# Mutating a nanobody against TD and POZ domain-containing protein 1

The target was TD and POZ domain-containing protein 1 from Araneoidea, possibly a single domain of it.

Target sequence: MLQFMYTADHRDLRWNSACQLYEAADKYEILSLKKICSSFLVSDLSVTNACELLDLFDMHQDADEKQVVQNFILKRDAEVFNSEEWKRFIETNTKLAADTMVLKYKK

Starting nanobody, numbered sequentially along the chain: QVQLQESGGGLVQPGGSLRLSCAASGFTDDTFNMRWYRQAPGEEREFVAFIITLTDTTNYADSVKGRFTISRDNGKNTLYLQMNSLKPEDTAVYFCVAIERGFYTSWGQGTQVTVSS

This is the structural model for those sequences.
Amino acid sequence: MLQFMYTADHRDLRWNSACQLYEAADKYEILSLKKICSSFLVSDLSVTNACELLDLFDMHQDADEKQVVQNFILKRDAEVFNSEEWKRFIETNTKLAADTMVLKYKK
Amino acid sequence: QVQLQESGGGLVQPGGSLRLSCAASGFTDDTFNMRWYRQAPGEEREFVAFIITLTDTTNYADSVKGRFTISRDNGKNTLYLQMNSLKPEDTAVYFCVAIERGFYTSWGQGTQVTVSS
Repeated sequence: MLQFMYTADHRDLRWNSACQLYEAADKYEILSLKKICSSFLVSDLSVTNACELLDLFDMHQDADEKQVVQNFILKRDAEVFNSEEWKRFIETNTKLAADTMVLKYKK
Repeated sequence: QVQLQESGGGLVQPGGSLRLSCAASGFTDDTFNMRWYRQAPGEEREFVAFIITLTDTTNYADSVKGRFTISRDNGKNTLYLQMNSLKPEDTAVYFCVAIERGFYTSWGQGTQVTVSS
């Protein structure tokens, strides 16, 4: 099977499944399942998926997990803020991006 | 390569209605979200509405809440914006945007909505 050159294909399937279960758990108010799904997504948190997770948790009003992602972004700010993902995120999520960046200077 | 085609814009009098459509194609299923934005001349793009595809939860900018309704058709990648009680300040180019894994964004070319007496 030389057609798989991308470990990302398996990663994407598990990621998409976790996002779908997270959304279903949120819709049907199954809090334990929602937490299991969000914990899985957070365990895979990286510079390349931080914008996706921030958007997901903001749309579903998950303040605790949103804060976890924001803290990661601030800890890795040089990499995140210089990424193409962040540039596109600013264009679509301008207020959320600004609110996140301001957290860097809250003291 | 996501392709977005907006339609339904035009000239309408204050108090009138329009229905915008955005058809999306050319992307992988299941992982995208679609939203409406608008841009008036000389202004920055502003958020109008989104719908969470898997839950159908909607969100609106305060300036359009109660007047605009976002929806999508069953089993199709088509997003709608029903705009009622239109005001001159709703005059703008309206854009559909699709967001995919890796936070890849695609913007349509936009459709002009003009509200004038």

All structures and outcomes described here were predicted by computer, and none was measured in a laboratory.

## 1. R101A

The CDR3 mutation R101A was predicted to weaken binding greatly. The binder's Arg101 had formed salt bridges with target Asp12 and Glu52 and rested against target Trp15. Alanine has neither the charge nor the reach for these contacts, which probably explains why the variant could not be placed reliably on the target. The starting design remained the baseline.

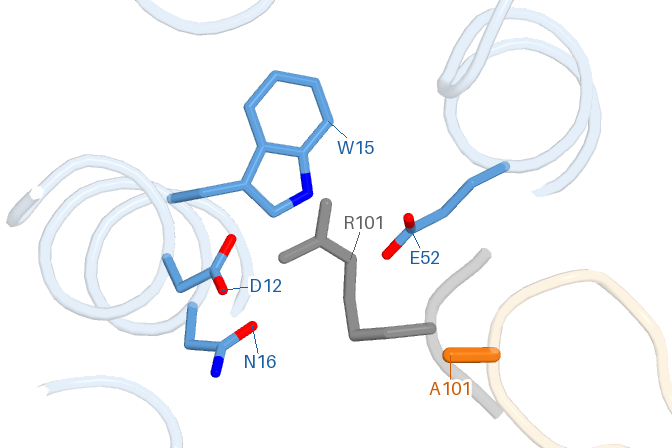
R101A, with the old side chain in gray, the new one in orange, and target Asp12, Trp15, Asn16 and Glu52 in blue. Dashes in these pictures mark polar contacts in a single prediction; only those that persist from model to model count as bonds in the text.

## 2. T57R/Y104R

The T57R/Y104R variant was superior by the score and became the baseline. In CDR2, Thr57 had made no lasting contact, whereas the longer, positive Arg57 formed a salt bridge with target Asp26. In CDR3, Tyr104 had packed against target Arg88, which Arg104 only grazed. The binder's Trp107 also gained a hydrogen bond to target Glu91. The new charge pair is a plausible source of the gain, but neither mutation was tested alone.

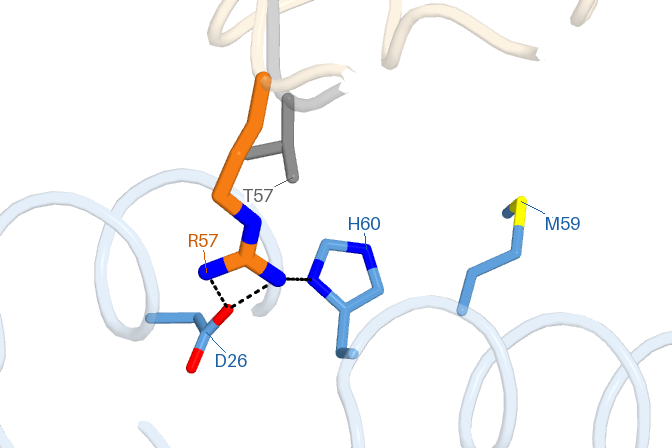
T57R beside target Asp26, Met59 and His60.

## 3. I52V/R101K

Together, I52V and R101K were far inferior by the score. The binder's Ile52 had lain against target His60, while Val52 met target Glu23 instead. Lys101 kept a positive charge but lost the salt bridges and the packing on target Trp15, merely brushing target Asp12, Asn16 and Glu52. This suggests that arginine's broad, flat guanidinium group mattered beyond its charge, although the valine may have shared in the loss.

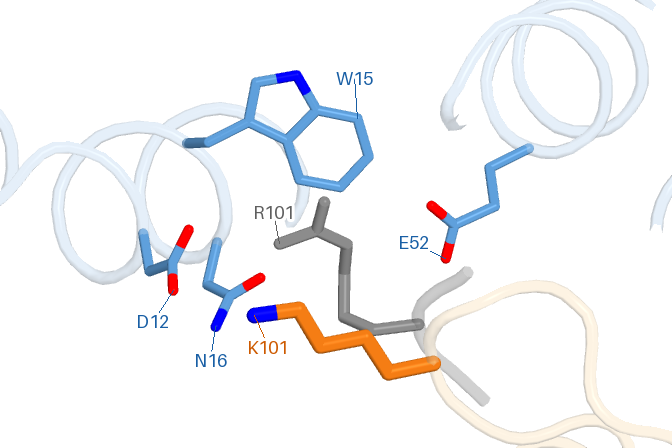
R101K among target Asp12, Trp15, Asn16 and Glu52.

## 4. F32L

F32L left predicted binding essentially unchanged and was not kept. Neither phenylalanine nor leucine at this CDR1 position made persistent contact with the target, consistent with the neutral result.

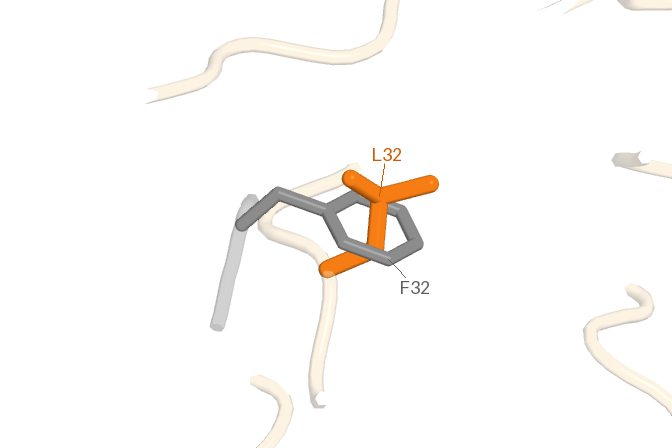
F32L, with no target residue near enough to be drawn.

## 5. T31I/T105V

The T31I/T105V variant was level with the baseline by the score and was set aside. The binder's Ile31 lost threonine's faint contacts with target Asn16 and Gln20. Its Val105 kept the packing against target Arg88 and added target Thr92. Elsewhere, binder Asn33 settled against target Met59, and binder Arg101 stopped packing against target Glu52. Valine resembles threonine in size and branching, which may be why position 105 tolerated it.

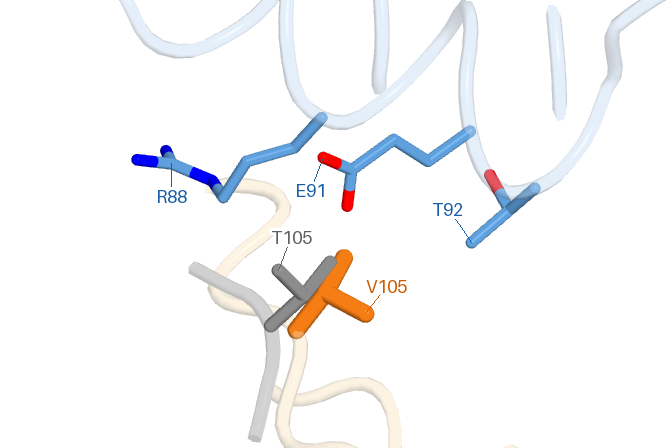
T105V near target Arg88, Glu91 and Thr92.

## 6. L54H/F103L

A large weakening of binding was predicted for L54H/F103L. The binder's Phe103 had nestled among target Cys51, Glu52, Asp55, Arg88 and Phe89, with a backbone hydrogen bond to Arg88. Leu103 lost its contacts with that arginine, as did binder Thr105. In CDR2, Leu54 had packed against target Gln20, Glu23 and Ala24; His54 kept Gln20 and hydrogen-bonded to Glu23. Leucine may have been too small to replace the ring at 103, but the two effects could not be separated.

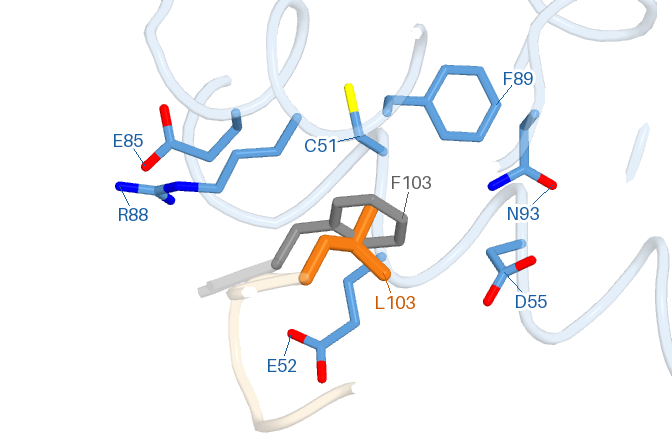
F103L with target residues including Cys51, Glu52, Asp55, Arg88 and Phe89.

## 7. R101Y/F103Q

R101Y/F103Q was far inferior to the baseline by the score, and no credible bound arrangement emerged. Tyrosine at binder position 101 could not supply the charge that had paired with target Asp12 and Glu52. Glutamine at 103 offered a polar amide where a ring had met target Cys51 and Phe89. Either change to CDR3 might have been enough to unsettle the interface.

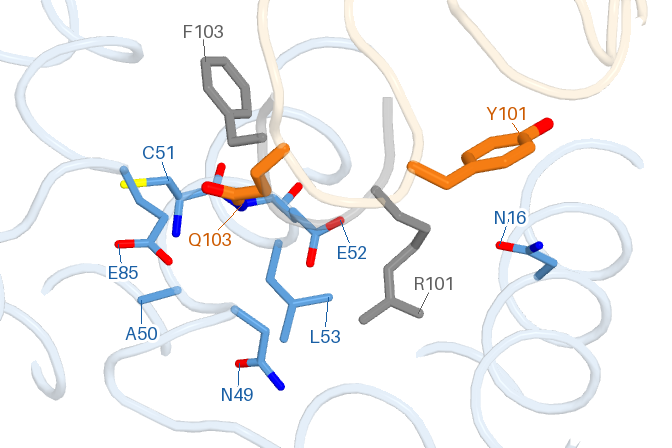
R101Y/F103Q laid onto the baseline pose, with nearby target residues including Asn16, Cys51, Glu52 and Glu85.

## 8. R35E

The charge reversal R35E was predicted to weaken binding severely. Arg35, in CDR1, had formed a salt bridge with target Asp55, and with glutamate there the binder's placement became uncertain. The likely reason is that an attraction was removed and like charges were brought face to face.

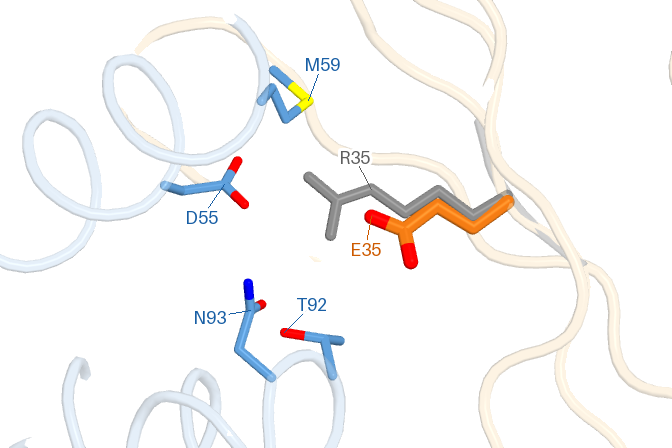
R35E superimposed on the baseline pose, with target Asp55, Met59, Thr92 and Asn93.

## 9. R35P

R35P was also far inferior by the score and gave no dependable model of the complex. Proline removed the salt bridge to target Asp55 without adding a negative charge, and it may also have distorted the binder's backbone. Loss of the arginine's pairing is the simplest explanation common to both mutations at this position.

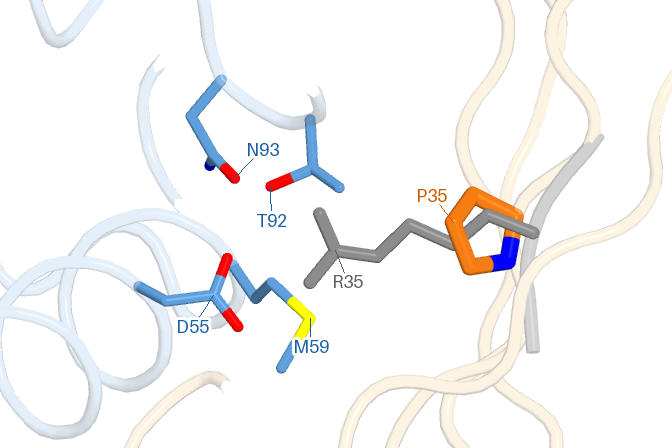
R35P superimposed on the baseline pose, with target Asp55, Met59, Thr92 and Asn93.

## 10. T105N

With T105N, predicted binding was much weaker. In CDR3, Thr105 had packed against target Arg88. Asn105 instead hydrogen-bonded to that residue's backbone and to target Glu91, and lay against target Thr92. Binder Val97 and Arg101 gained contacts too, but framework Trp107 lost both its packing and its hydrogen bond with target Glu91. The contacts do not clearly explain so large a drop, and they show that added hydrogen bonds need not improve a design.

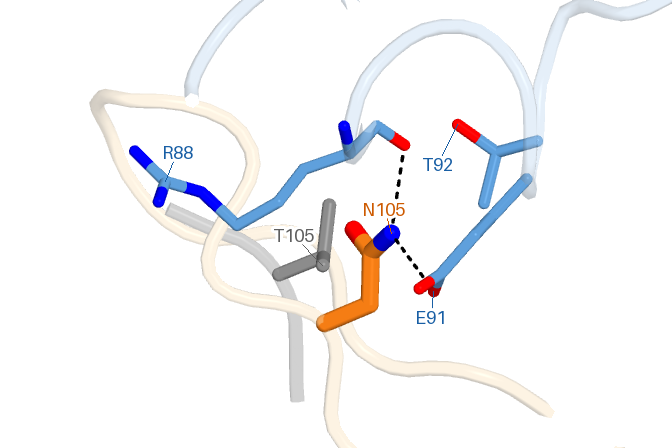
T105N beside target Arg88, Glu91 and Thr92.

## 11. N33D/G102M

The N33D/G102M variant proved far inferior by the score, with no well-defined position on the target. The binder's Gly102 had made backbone hydrogen bonds to target Glu52 and Arg88, a close approach that a methionine side chain could obstruct. Binder Asn33 had only skimmed target Met59, but aspartate brought negative charge toward an acidic surface. Both mutations may have contributed.

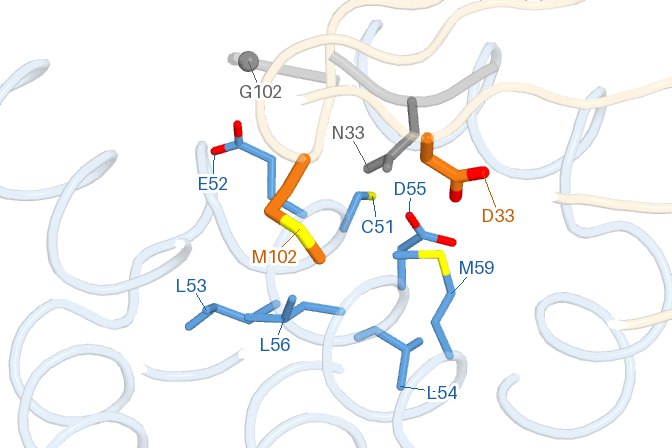
N33D/G102M laid onto the baseline pose, with target residues including Cys51, Glu52, Asp55 and Met59.

## 12. T31N

T31N made no appreciable difference to the score, so the baseline stood. The binder's Thr31 had lightly touched target Asn16 and Gln20, and Asn31 was similarly marginal against target Asn16 and Cys19. Binder Ile52 gained packing against target Glu23, while binder Trp107 lost its hydrogen bond to target Glu91. Position 31 appeared to lie on a tolerant rim, and that hydrogen bond seemed dispensable.

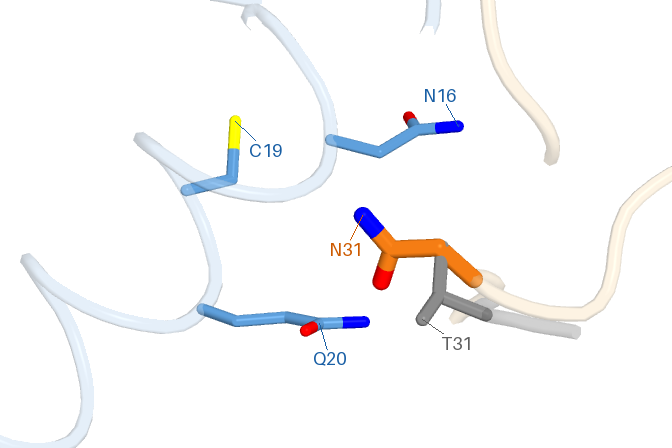
T31N near target Asn16, Cys19 and Gln20.

## 13. T55W/F103E

T55W/F103E was predicted to weaken binding sharply, and the complex could no longer be modelled with confidence. In CDR2, Thr55 had fitted against target Glu23 and Lys27, where tryptophan may have been too bulky. Glutamate at binder position 103 replaced the aromatic ring with a charge likely to repel target Glu52 and Asp55. The share of each mutation was unresolved.

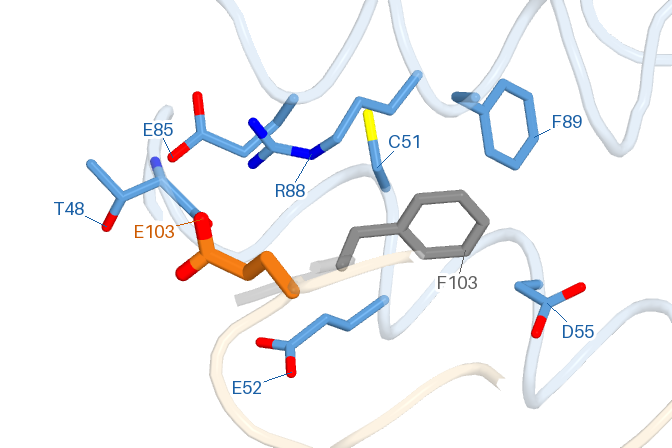
F103E overlaid on the baseline pose, with target residues including Cys51, Glu52, Asp55, Arg88 and Phe89.

## 14. E100M

E100M was predicted to strengthen binding and was carried into the baseline. Both glutamate and methionine at this CDR3 position made only glancing contact with target Glu52, so the contacts do not explain the gain. One possibility is that removing a negative charge eased repulsion from that glutamate, an effect that needs no tight packing.

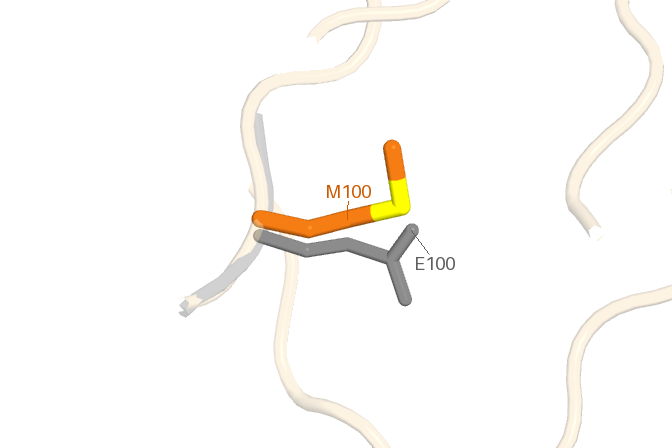
E100M, with no target residue close enough to be shown.

## 15. F32L

Tried on the baseline that now carried Met100, F32L was superior by the score and was retained. The binder's Phe32 had made no stable contact, but Leu32 packed against target Glu52. Binder Asn33 and Arg57 gained packing against target Met59 and His60, respectively. Binder Arg101 gained a hydrogen bond to target Asn16 and ceased packing against Glu52, and binder Leu54 lost its packing against target Glu23.

The same mutation had been neutral in variant 4, and the two backgrounds differed only by E100M. Methionine may have changed the local fit enough to let leucine reach the target.

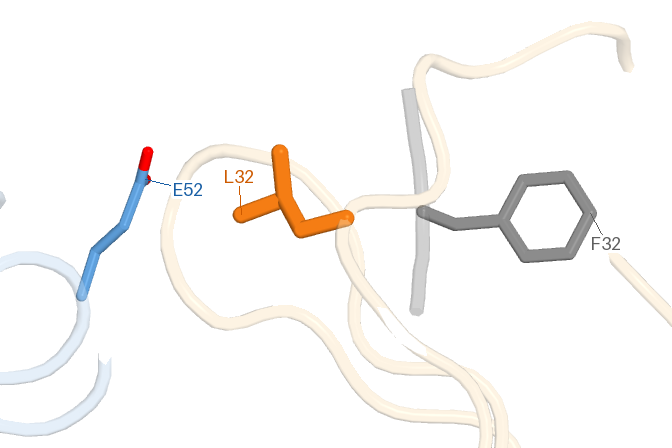
F32L beside target Glu52.

## 16. D30N/N33Q

The CDR1 pair D30N/N33Q was inferior by the score. Binder position 30 had no regular target contact before or after. Gln33 kept asparagine's packing against target Met59 and added a hydrogen bond to target Asp55. Other contacts also appeared, but binder Leu32, Ile52 and Ile99 lost their packing against target Glu52, His60 and Thr92, respectively. The longer side chain may have shifted the binder unfavorably, though an effect of D30N could not be excluded.

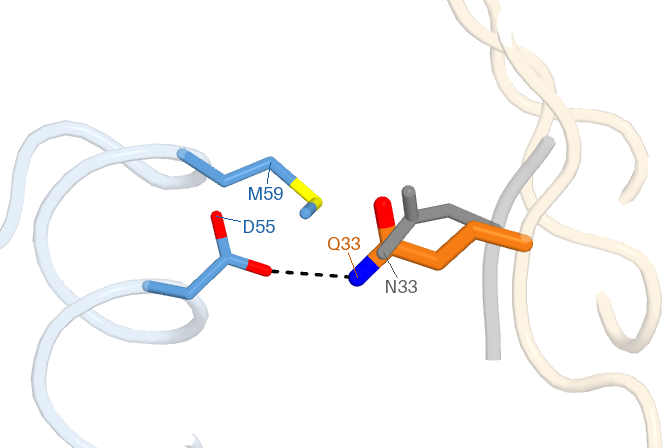
N33Q with target Asp55 and Met59.

## 17. F103Y

Predicted binding was about the same with F103Y, which was not adopted. The binder's Tyr103 preserved the packing against target Cys51, Asp55, Arg88 and Phe89 and the backbone hydrogen bond to Arg88. It lost target Glu52 but hydrogen-bonded to target Thr92 and Asn93. Meanwhile, binder Arg35 lost its own bond to Asn93, and binder Ile52 parted from target His60. The site apparently accepted either ring, with gains and losses roughly cancelling.

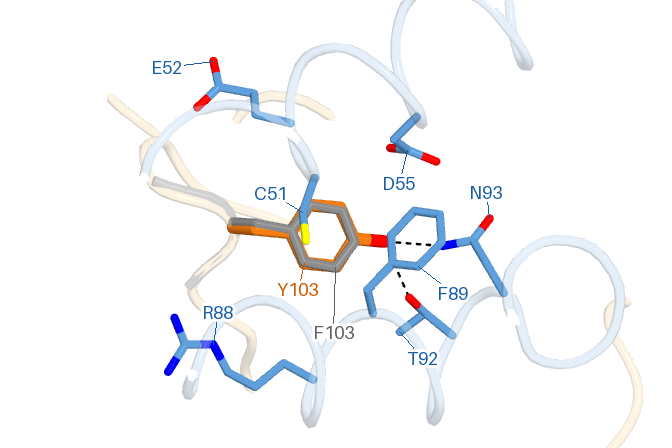
F103Y among target Cys51, Glu52, Asp55, Arg88, Phe89, Thr92 and Asn93.

## 18. T105Q

By the score, T105Q was far inferior. The binder's Gln105 still lay against target Arg88 and added a hydrogen bond to its backbone, while binder Arg101 exchanged packing against target Trp15 for Glu52. These modest shifts do not readily account for the result. Since asparagine also fared poorly and valine was tolerated, position 105 may need a compact, beta-branched side chain.

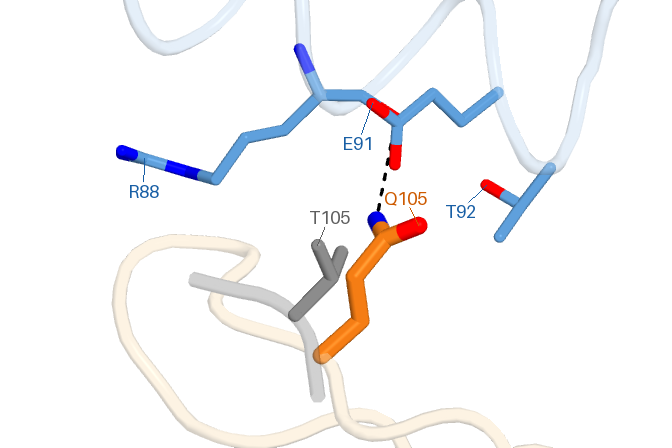
T105Q near target Arg88, Glu91 and Thr92.

## 19. L54M/F103M

The L54M/F103M mutations were predicted to weaken binding greatly. The binder's Leu54 had packed against target Gln20, whereas Met54 only brushed that area. Met103 lost the ring's packing against target Asp55 and the backbone hydrogen bond to target Arg88. Binder Arg35, Thr105 and Trp107 also lost contacts, although Arg101 and Arg104 gained some. A flexible chain may be a poor substitute for a rigid ring, but as in variant 6, position 54 changed at the same time.

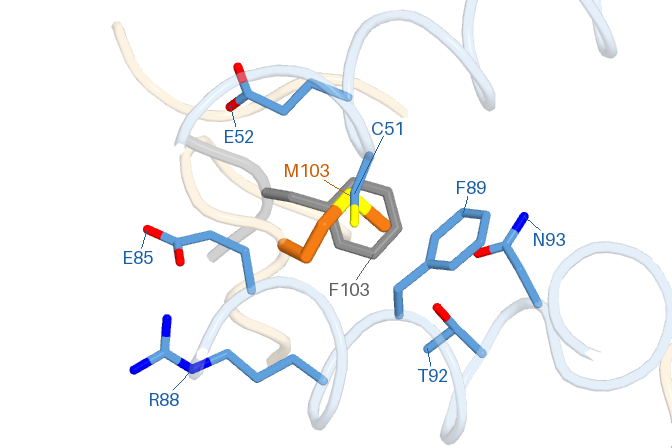
F103M with target residues including Cys51, Glu52, Arg88 and Phe89.

## What the target wants from a binder

The best design carried F32L/T57R/E100M/Y104R. It was far superior to the starting nanobody by the score, and its interface was predicted with confidence.

Final sequence: QVQLQESGGGLVQPGGSLRLSCAASGFTDDTLNMRWYRQAPGEEREFVAFIITLTDRTNYADSVKGRFTISRDNGKNTLYLQMNSLKPEDTAVYFCVAIMRGFRTSWGQGTQVTVSS

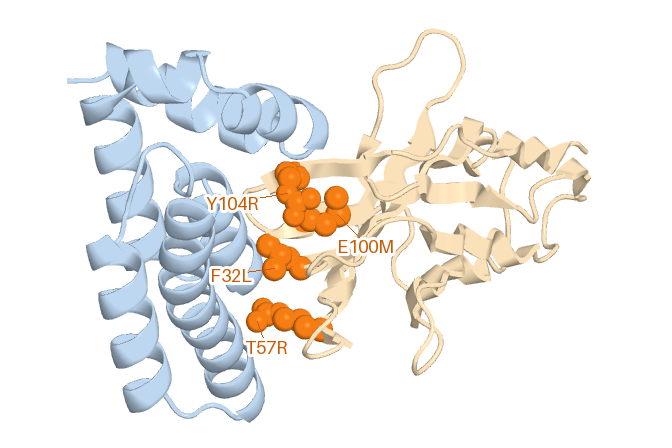
The final complex, with the target in pale blue, the binder in pale orange and the side chains that differ from the start as orange spheres.

The predictions favored a CDR3 with arginine at 101, glycine at 102, an aromatic ring at 103 and threonine or valine at 105. Binder Gly102 and Phe103 held the surface around target Glu52 and Arg88. Binder Arg101 ended against target Trp15 and Asn16, without its earlier salt bridges, so its shape and hydrogen bonding may matter as much as its charge.

Outside that loop, they favored binder Arg35 opposite target Asp55. Binder Arg57, introduced together with Arg104, paired with target Asp26. Near target Glu52, methionine was preferred to glutamate at binder position 100, and leucine then helped at 32. Supporting contacts came from binder Phe50 and Ile52 around target Met59, and from binder Tyr37, Ile99 and Trp107 around target Thr92. Binder position 31 tolerated change.

The predictions disfavored replacing the binder's Arg35 or Arg101 and putting an amide side chain at 105. On the less certain evidence of paired mutations, they also argued against bulk at 102, a nonaromatic residue at 103 and new negative charges facing the target's acidic patch.